The site on this putative tRNA (cytidine(34)-2'-O)-methyltransferase from Deferribacterales poses a mixed chemical problem. A binder must cover a strand edge, helices and loops where hydrophobic side chains lie among charged and polar ones, and compensate for the water it displaces.

The target sequence: MTLKVALFEPEIPQNTGNIARLCAGTDVELILIGKLGFSLSDKYLKRAGLDYWEYVTLHKVDTLEQFFSQFPDNIYEYAFLSKFGEKYYTEIPLSDNIITIFGNESSGLPEMIRDRFMDRLYRIPMNDKIRSQNLSNSVAIVLYDILRRNNFGGLF

The starting design, a 76-residue minibinder: KLTIITTTSNPATTPLLWLQVIVTTATTTITVTKELKEKIKETKDTKEKEELKEKIKRIKERAKKSIKDLLKELLQ

This is the structural model for those sequences.
């Protein structure tokens, strides 16, 4: 099983840096899609990832179209994290090649994604006191549920 | 060493980018299907062989749907 985390147009460098650290410690690959709200040389991004950036396999793709081209949805099991998902994140199917895809901090995922991939939307359940869960927390919750269901293969 | 794999586009319109996705989906499907068919030949366990055949079927059906959806975007 391979697992990748894709961030659509991430805006806050500290979140992306924290996610990179998660990826480094789990052999999960990180994909950044589209326009970033920060430079890859950003000091807060580097500070959040500390010395672990050297262990991260990072993919940078300029557009959603290029993401679909490089990681076709018939080969990779897509799982989009969205508050509009009817299924919980715990229902994401285990597959040989999983990509979990998260929207940006301010706007989430584009509407065309919701329309095209309605049966691939999953949510993190929560009460109504907050608008959304922090991006890096959301990634950690989803990532470790998938890893747990795969019996933490390769981790100790 | 930080490994960065960058995919950049040539200057192209959105319809050309969607066409590129369609072509890549089709060619990748052919390549992966061929690899799985070879793996089936090497597999002796009947249950594993059936699982590989179902995977090929799913990959082909999802490719067909994906290409149909992308053609809709390209032709609107």

The binder meets the target with a strand and two helices. Each round changes the best design so far, called the template. All structures and binding effects here are computed estimates that experiments would have to confirm.

## Round 1: V21T

V21, in the binder's first helix, rests against target E65, F68 and S69. Variant V21T shows a predicted loss in affinity and is dropped. It cannot be placed reliably on the target, so no contacts explain the loss, though a hydroxyl replacing a methyl may be costly in this particular template.

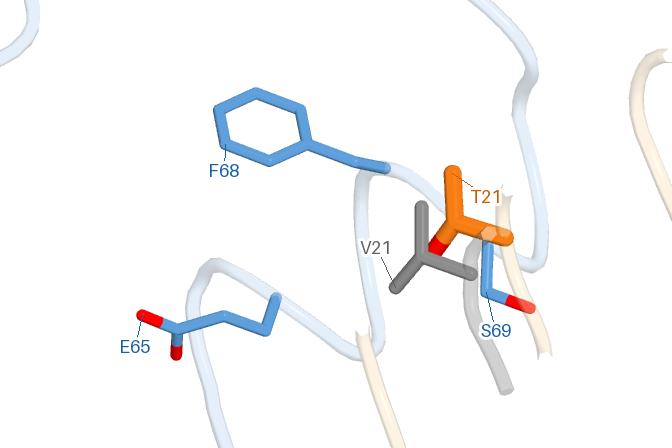
V21T beside target E65, F68 and S69, with the old side chain gray, the new one orange and target residues blue. In every panel, a dashed line is a polar contact in that particular model; some don't hold up in repeat predictions, and the text doesn't count them.

## Round 2: L2M and R62K

Binder L2, near the N-terminus, grazes target V56. R62, in the second helix, lies against target N74 and forms a salt bridge with E77, close to the like-charged R120. Modeling suggests that L2M with R62K loosens binding, so the template stays. The variant's placement is uncertain, and neither change can be blamed alone.

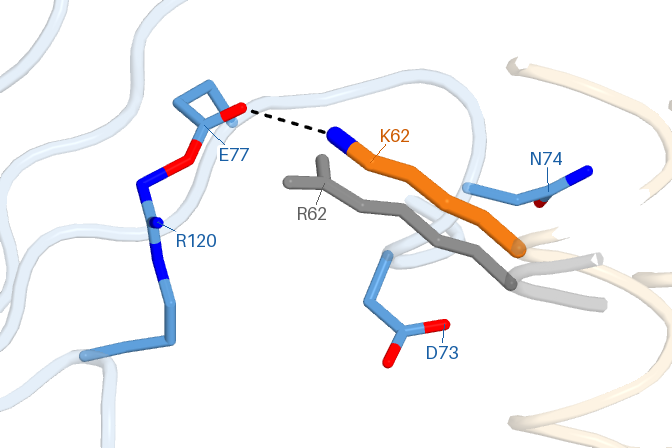
R62K beside target D73, N74, E77 and R120.

## Round 3: L70R

L70, in the binder's second helix, leans on target R116. In predicted binding, L70R is a step backward and is discarded. No dependable complex emerges, but repulsion between two arginines is a plausible cause.

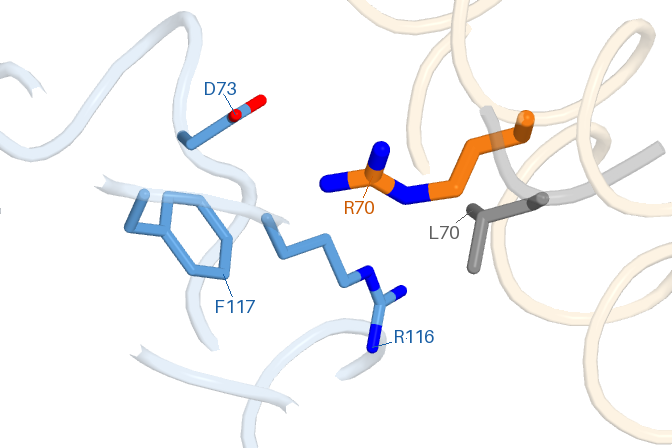
L70R with target D73, R116 and F117.

## Round 4: I59A

I59, in the same helix, contacts target I75 and makes a backbone hydrogen bond to N74. Computed binding by the I59A variant trails the template's by a wide margin, so isoleucine stays. There is no trustworthy structure, but since alanine retains the backbone groups, lost hydrophobic bulk is the likelier explanation.

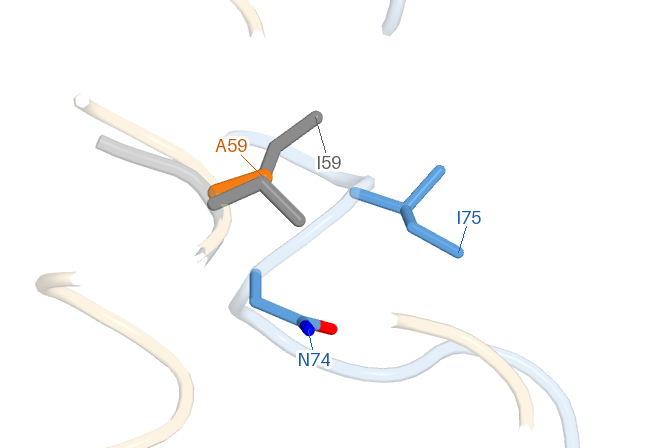
I59A beside target N74 and I75.

## Round 5: V32L

Binder V32 reaches target I75 from the first helix. V32L is predicted to be detrimental to binding and is rejected. Its geometry is unresolved; leucine is also hydrophobic, so its greater length or different branching may be the trouble.

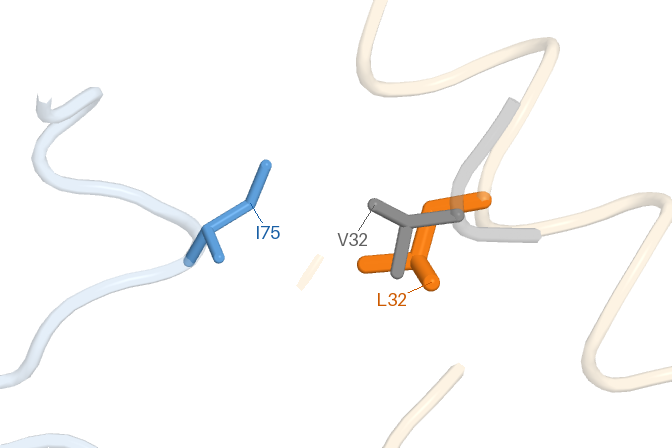
V32L next to target I75.

## Round 6: K1R and L2I

Binder K1 and L2 only brush target E54 and V56, respectively. The variant with K1R and L2I shows essentially unchanged predicted binding and is not adopted. R1 still skims target E54, while I2 settles against target W53 and binder I4 gains contact with target L58. The added contacts bring no evident net benefit.

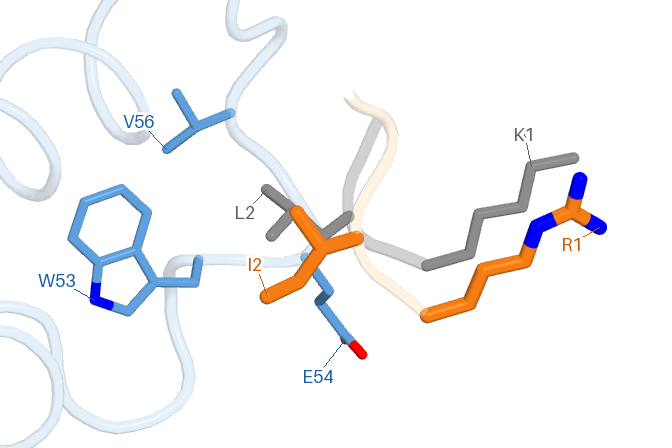
K1R and L2I with target W53, E54 and V56.

## Round 7: V21S and S66T

Binder V21 touches target E65, F68 and S69, while S66, in the second helix, hydrogen-bonds to target D73 and R116. Together, V21S and S66T give a large computed loss in affinity and are dropped. With no reliable complex, I cannot tell whether shrinking position 21, branching position 66 or both are responsible.

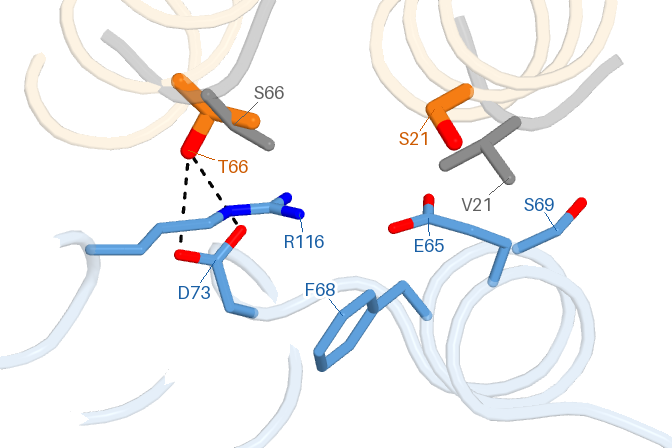
V21S and S66T with target E65, F68, S69, D73 and R116.

## Round 8: E73L

Binder E73, late in the second helix, has no lasting contact with the target. The modeled complex suggests that E73L tightens binding, and it joins the template. L73 lightly touches target M112, and binder D69 now lies against target R116. A nonpolar side chain may suit the methionine's surroundings, or leucine may steady the helix; so faint a contact hardly explains the gain alone.

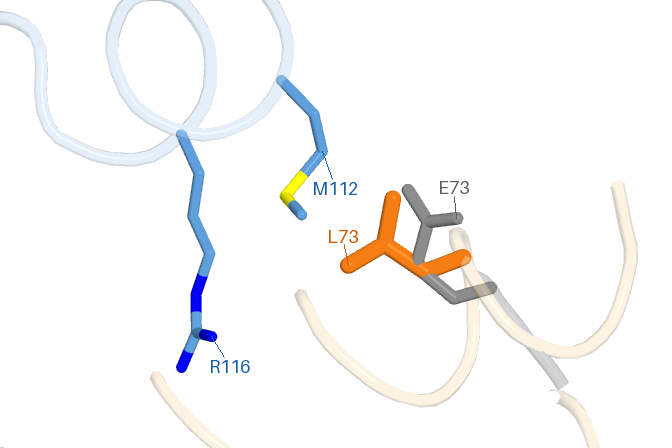
E73L near target M112 and R116.

## Round 9: K55R and R62E

On the binder's second helix, K55 forms a salt bridge with target D96, and R62 another with target E77. In predicted binding, K55R with R62E is a long step backward, and neither is kept. The variant has no well-defined placement. Charge reversal beside target E77 is a suspect, but this pair cannot establish that.

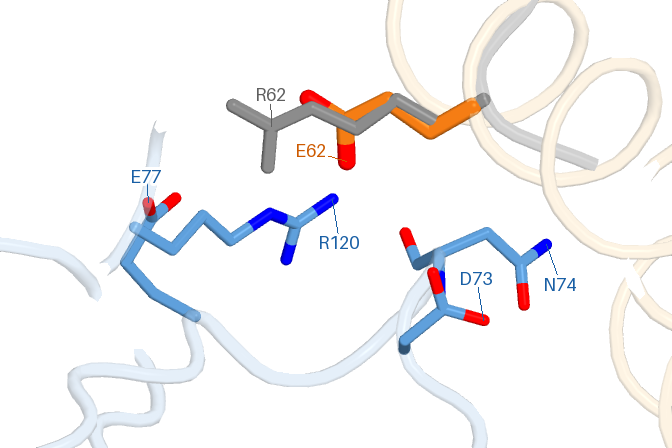
R62E, with the variant laid onto the earlier design's pose, near target D73, N74, E77 and R120.

## Round 10: L70Y

Binder L70 still sits against target R116. Modeled binding by the L70Y variant resembles that of the template, which stays. Tyrosine contacts target F68 and R116 and hydrogen-bonds to D73 and R116, but binder S66 loses its bond to that arginine. The gains and the loss may roughly cancel.

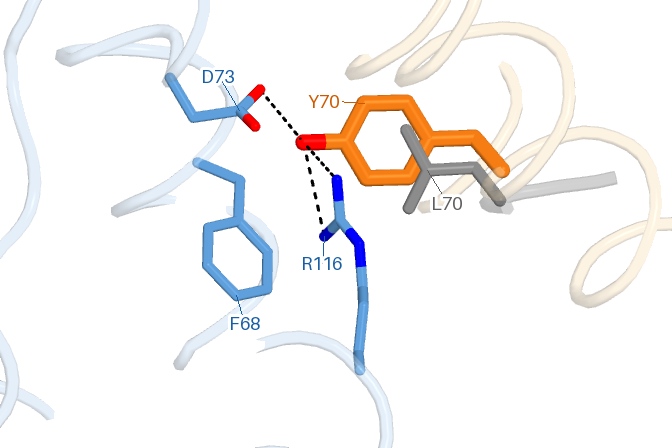
L70Y with target F68, D73 and R116.

## Round 11: S66K

The hydroxyl-bearing S66 of the binder bonds to both D73 and R116 on the target. S66K is predicted to be strongly detrimental and is rejected. No convincing complex results. Lysine could in principle pair with the aspartate, but it is probably too long here and brings positive charge toward the arginine.

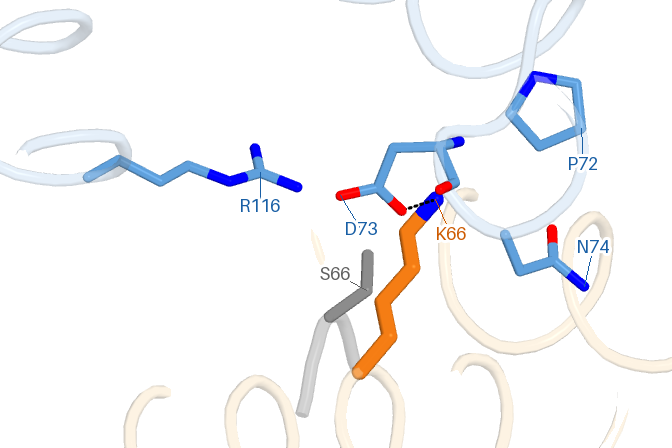
S66K beside target P72, D73, N74 and R116.

## Round 12: I5E

I5, in the binder's strand, makes backbone hydrogen bonds with target L58 and K60 and lies against H59. The I5E variant shows about the same predicted binding and is not carried forward. E5 keeps no persistent target contact, so the contacts do not explain this tolerance.

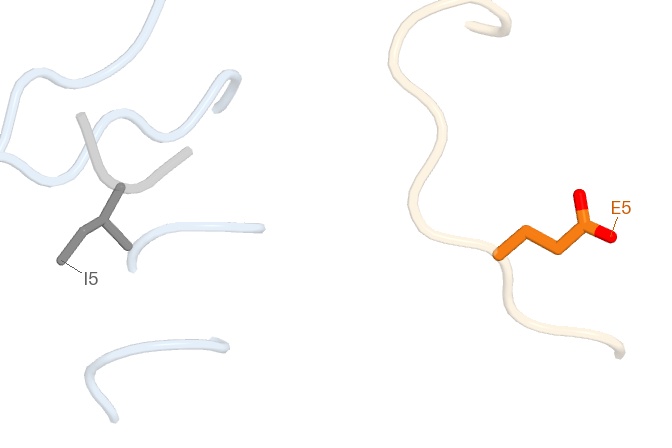
I5E, with the old binder laid onto the new pose and no target residue close enough to draw.

## Round 13: R62E

R62E now comes alone, replacing the binder arginine that touches target N74 and pairs with E77. The variant suffers a large predicted loss in affinity and is discarded. Its structure is uncertain, but facing carboxylates would be expected to repel, and nearby target R120 apparently does not compensate. This change could account for round 9 without K55R.

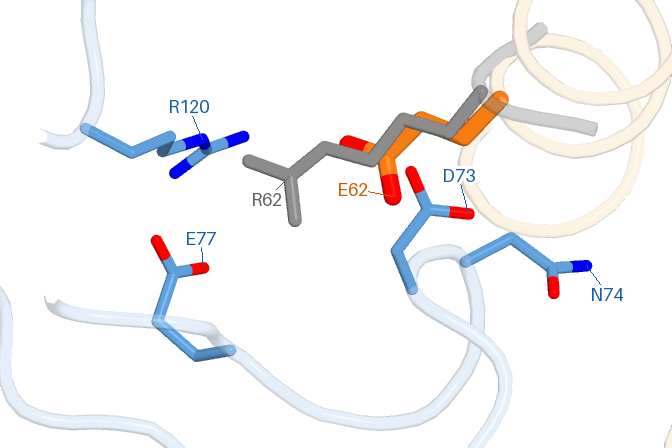
R62E with target D73, N74, E77 and R120.

## Round 14: R62M

R62M puts a long, uncharged side chain in place of that same partner of target N74 and E77. The modeled complex suggests looser binding, so arginine remains. M62 still touches target N74, but the salt bridge disappears, as does the contact of binder D69 with target R116. Charge seems to matter here, with removal costing less than reversal.

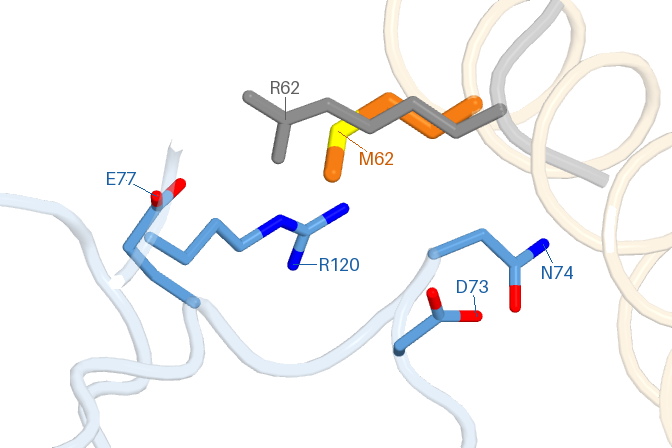
R62M with target D73, N74, E77 and R120.

## Round 15: T3V

T3, in the binder's strand, pairs backbone to backbone with target L58. In predicted binding, T3V is neither a gain nor a loss, and the template stands. Valine keeps the hydrogen bond, presumably because both β-branched residues suit a strand and the bond needs no hydroxyl.

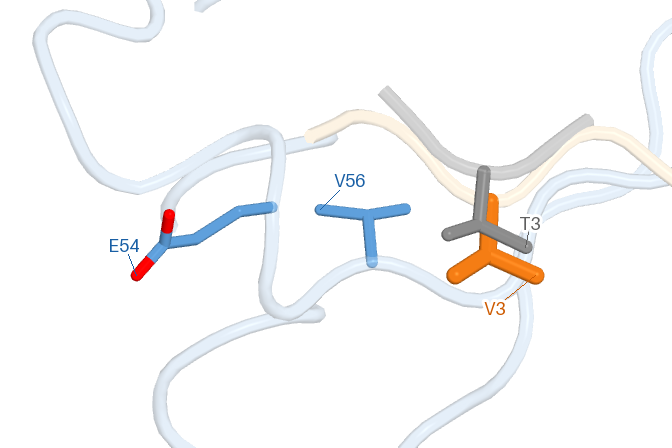
T3V near target E54 and V56.

## Round 16: T28A

T28, in the binder's first helix, presses against target P72 and I75. Computed binding by the T28A variant surpasses that of the template, which it replaces. Alanine only skims those residues, and binder D69 loses contact with target R116. Added contact is therefore not the explanation; alanine may favor the helix or relieve crowding against the target loop.

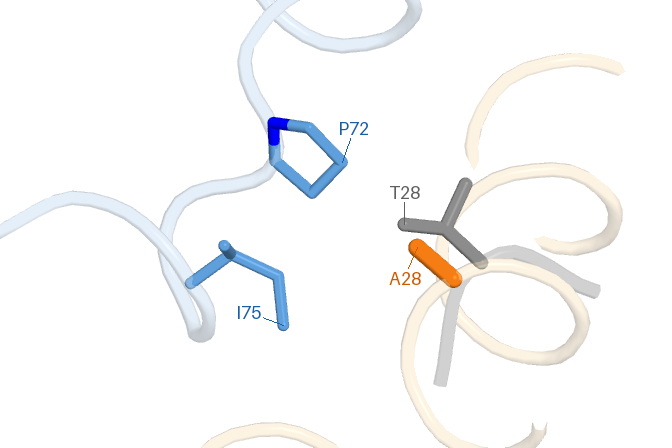
T28A beside target P72 and I75.

## Round 17: V21T

V21T returns on a template carrying E73L and T28A, where binder V21 touches target E65 and F68. The change is predicted to be neutral and is not kept. T21 meets target F68 and S69, and hydrogen bonds appear from binder Q20 to target S69 and binder W18 to target E65. Meanwhile W18 leaves target F68 and M112, and binder T24 loses its bond to S69. These exchanges may balance, and the contrast with round 1 suggests that context matters.

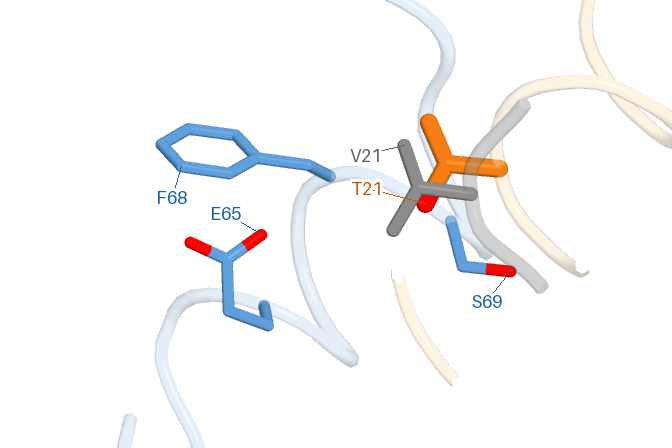
V21T with target E65, F68 and S69.

## Round 18: W18R and V21T

In the binder's first helix, W18 lies across target E65, F68 and M112, and V21 shares the first two. The variant with W18R and V21T shows improved predicted binding, and both changes are kept.

R18 forms a salt bridge with target E65, despite approaching target R116. T21 touches target F68 and S69 and hydrogen-bonds to the latter's backbone. Binder T14 gains contact with target E65, binder Q20 engages S69 as T24 loses its earlier contacts there, and binder S66 gives up its bond to target R116. Since V21T alone is neutral on this template, W18R appears to tip the balance, plausibly through the salt bridge, though it is untested without T21.

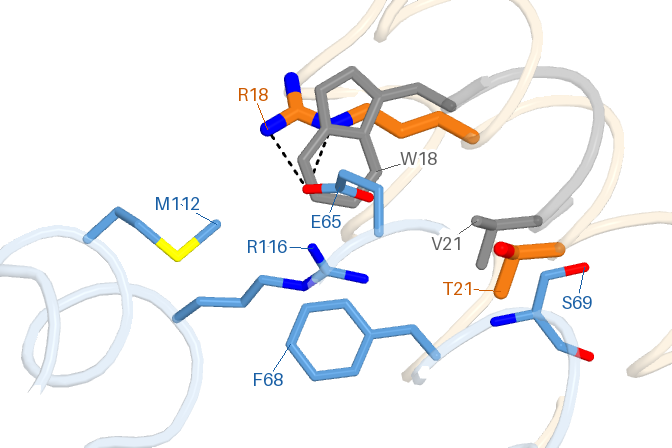
W18R and V21T with target E65, F68, S69, M112 and R116.

## What the predictions favor

The best design carries W18R, V21T, T28A and E73L. Its interface is modeled with confidence, and its predicted binding is far better than the starting design's.

Its sequence: KLTIITTTSNPATTPLLRLQTIVTTATATITVTKELKEKIKETKDTKEKEELKEKIKRIKERAKKSIKDLLKLLLQ

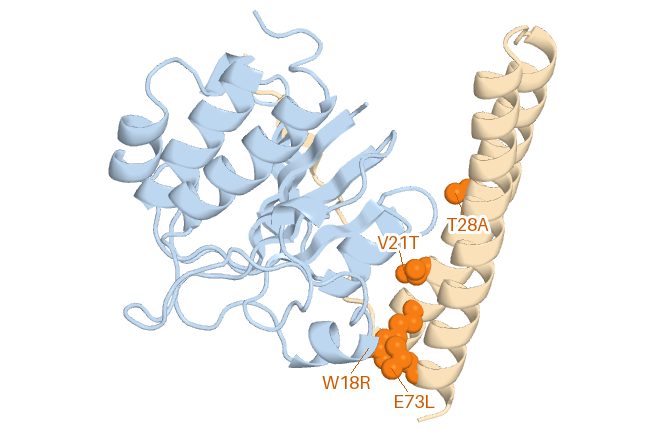
The final complex, with the target pale blue, the binder pale orange and side chains that differ from the start as orange spheres.

The predictions favor a close fit around target residues 72 to 77. On the binder, that means hydrophobic I59, compact V32 and small A28 around target I75, a short polar S66 for target D73, and positive R62 opposite target E77. Along the target helix, they favor R18 together with T21, complementing target E65 and S69. Near target R116, leucine is preferred to glutamate at binder position 73, and leucine or tyrosine serves at 70. The binder's strand pairs with target L58 and K60 through its backbone and tolerates the side chains tried. Binder K55 retains its salt bridge to target D96, though its contribution is never isolated.

The models argue most strongly against a negative charge at binder position 62, lysine at 66 and trimming 59 to alanine. They also disfavor uncharged methionine at 62, arginine at 70 and the longer leucine at 32.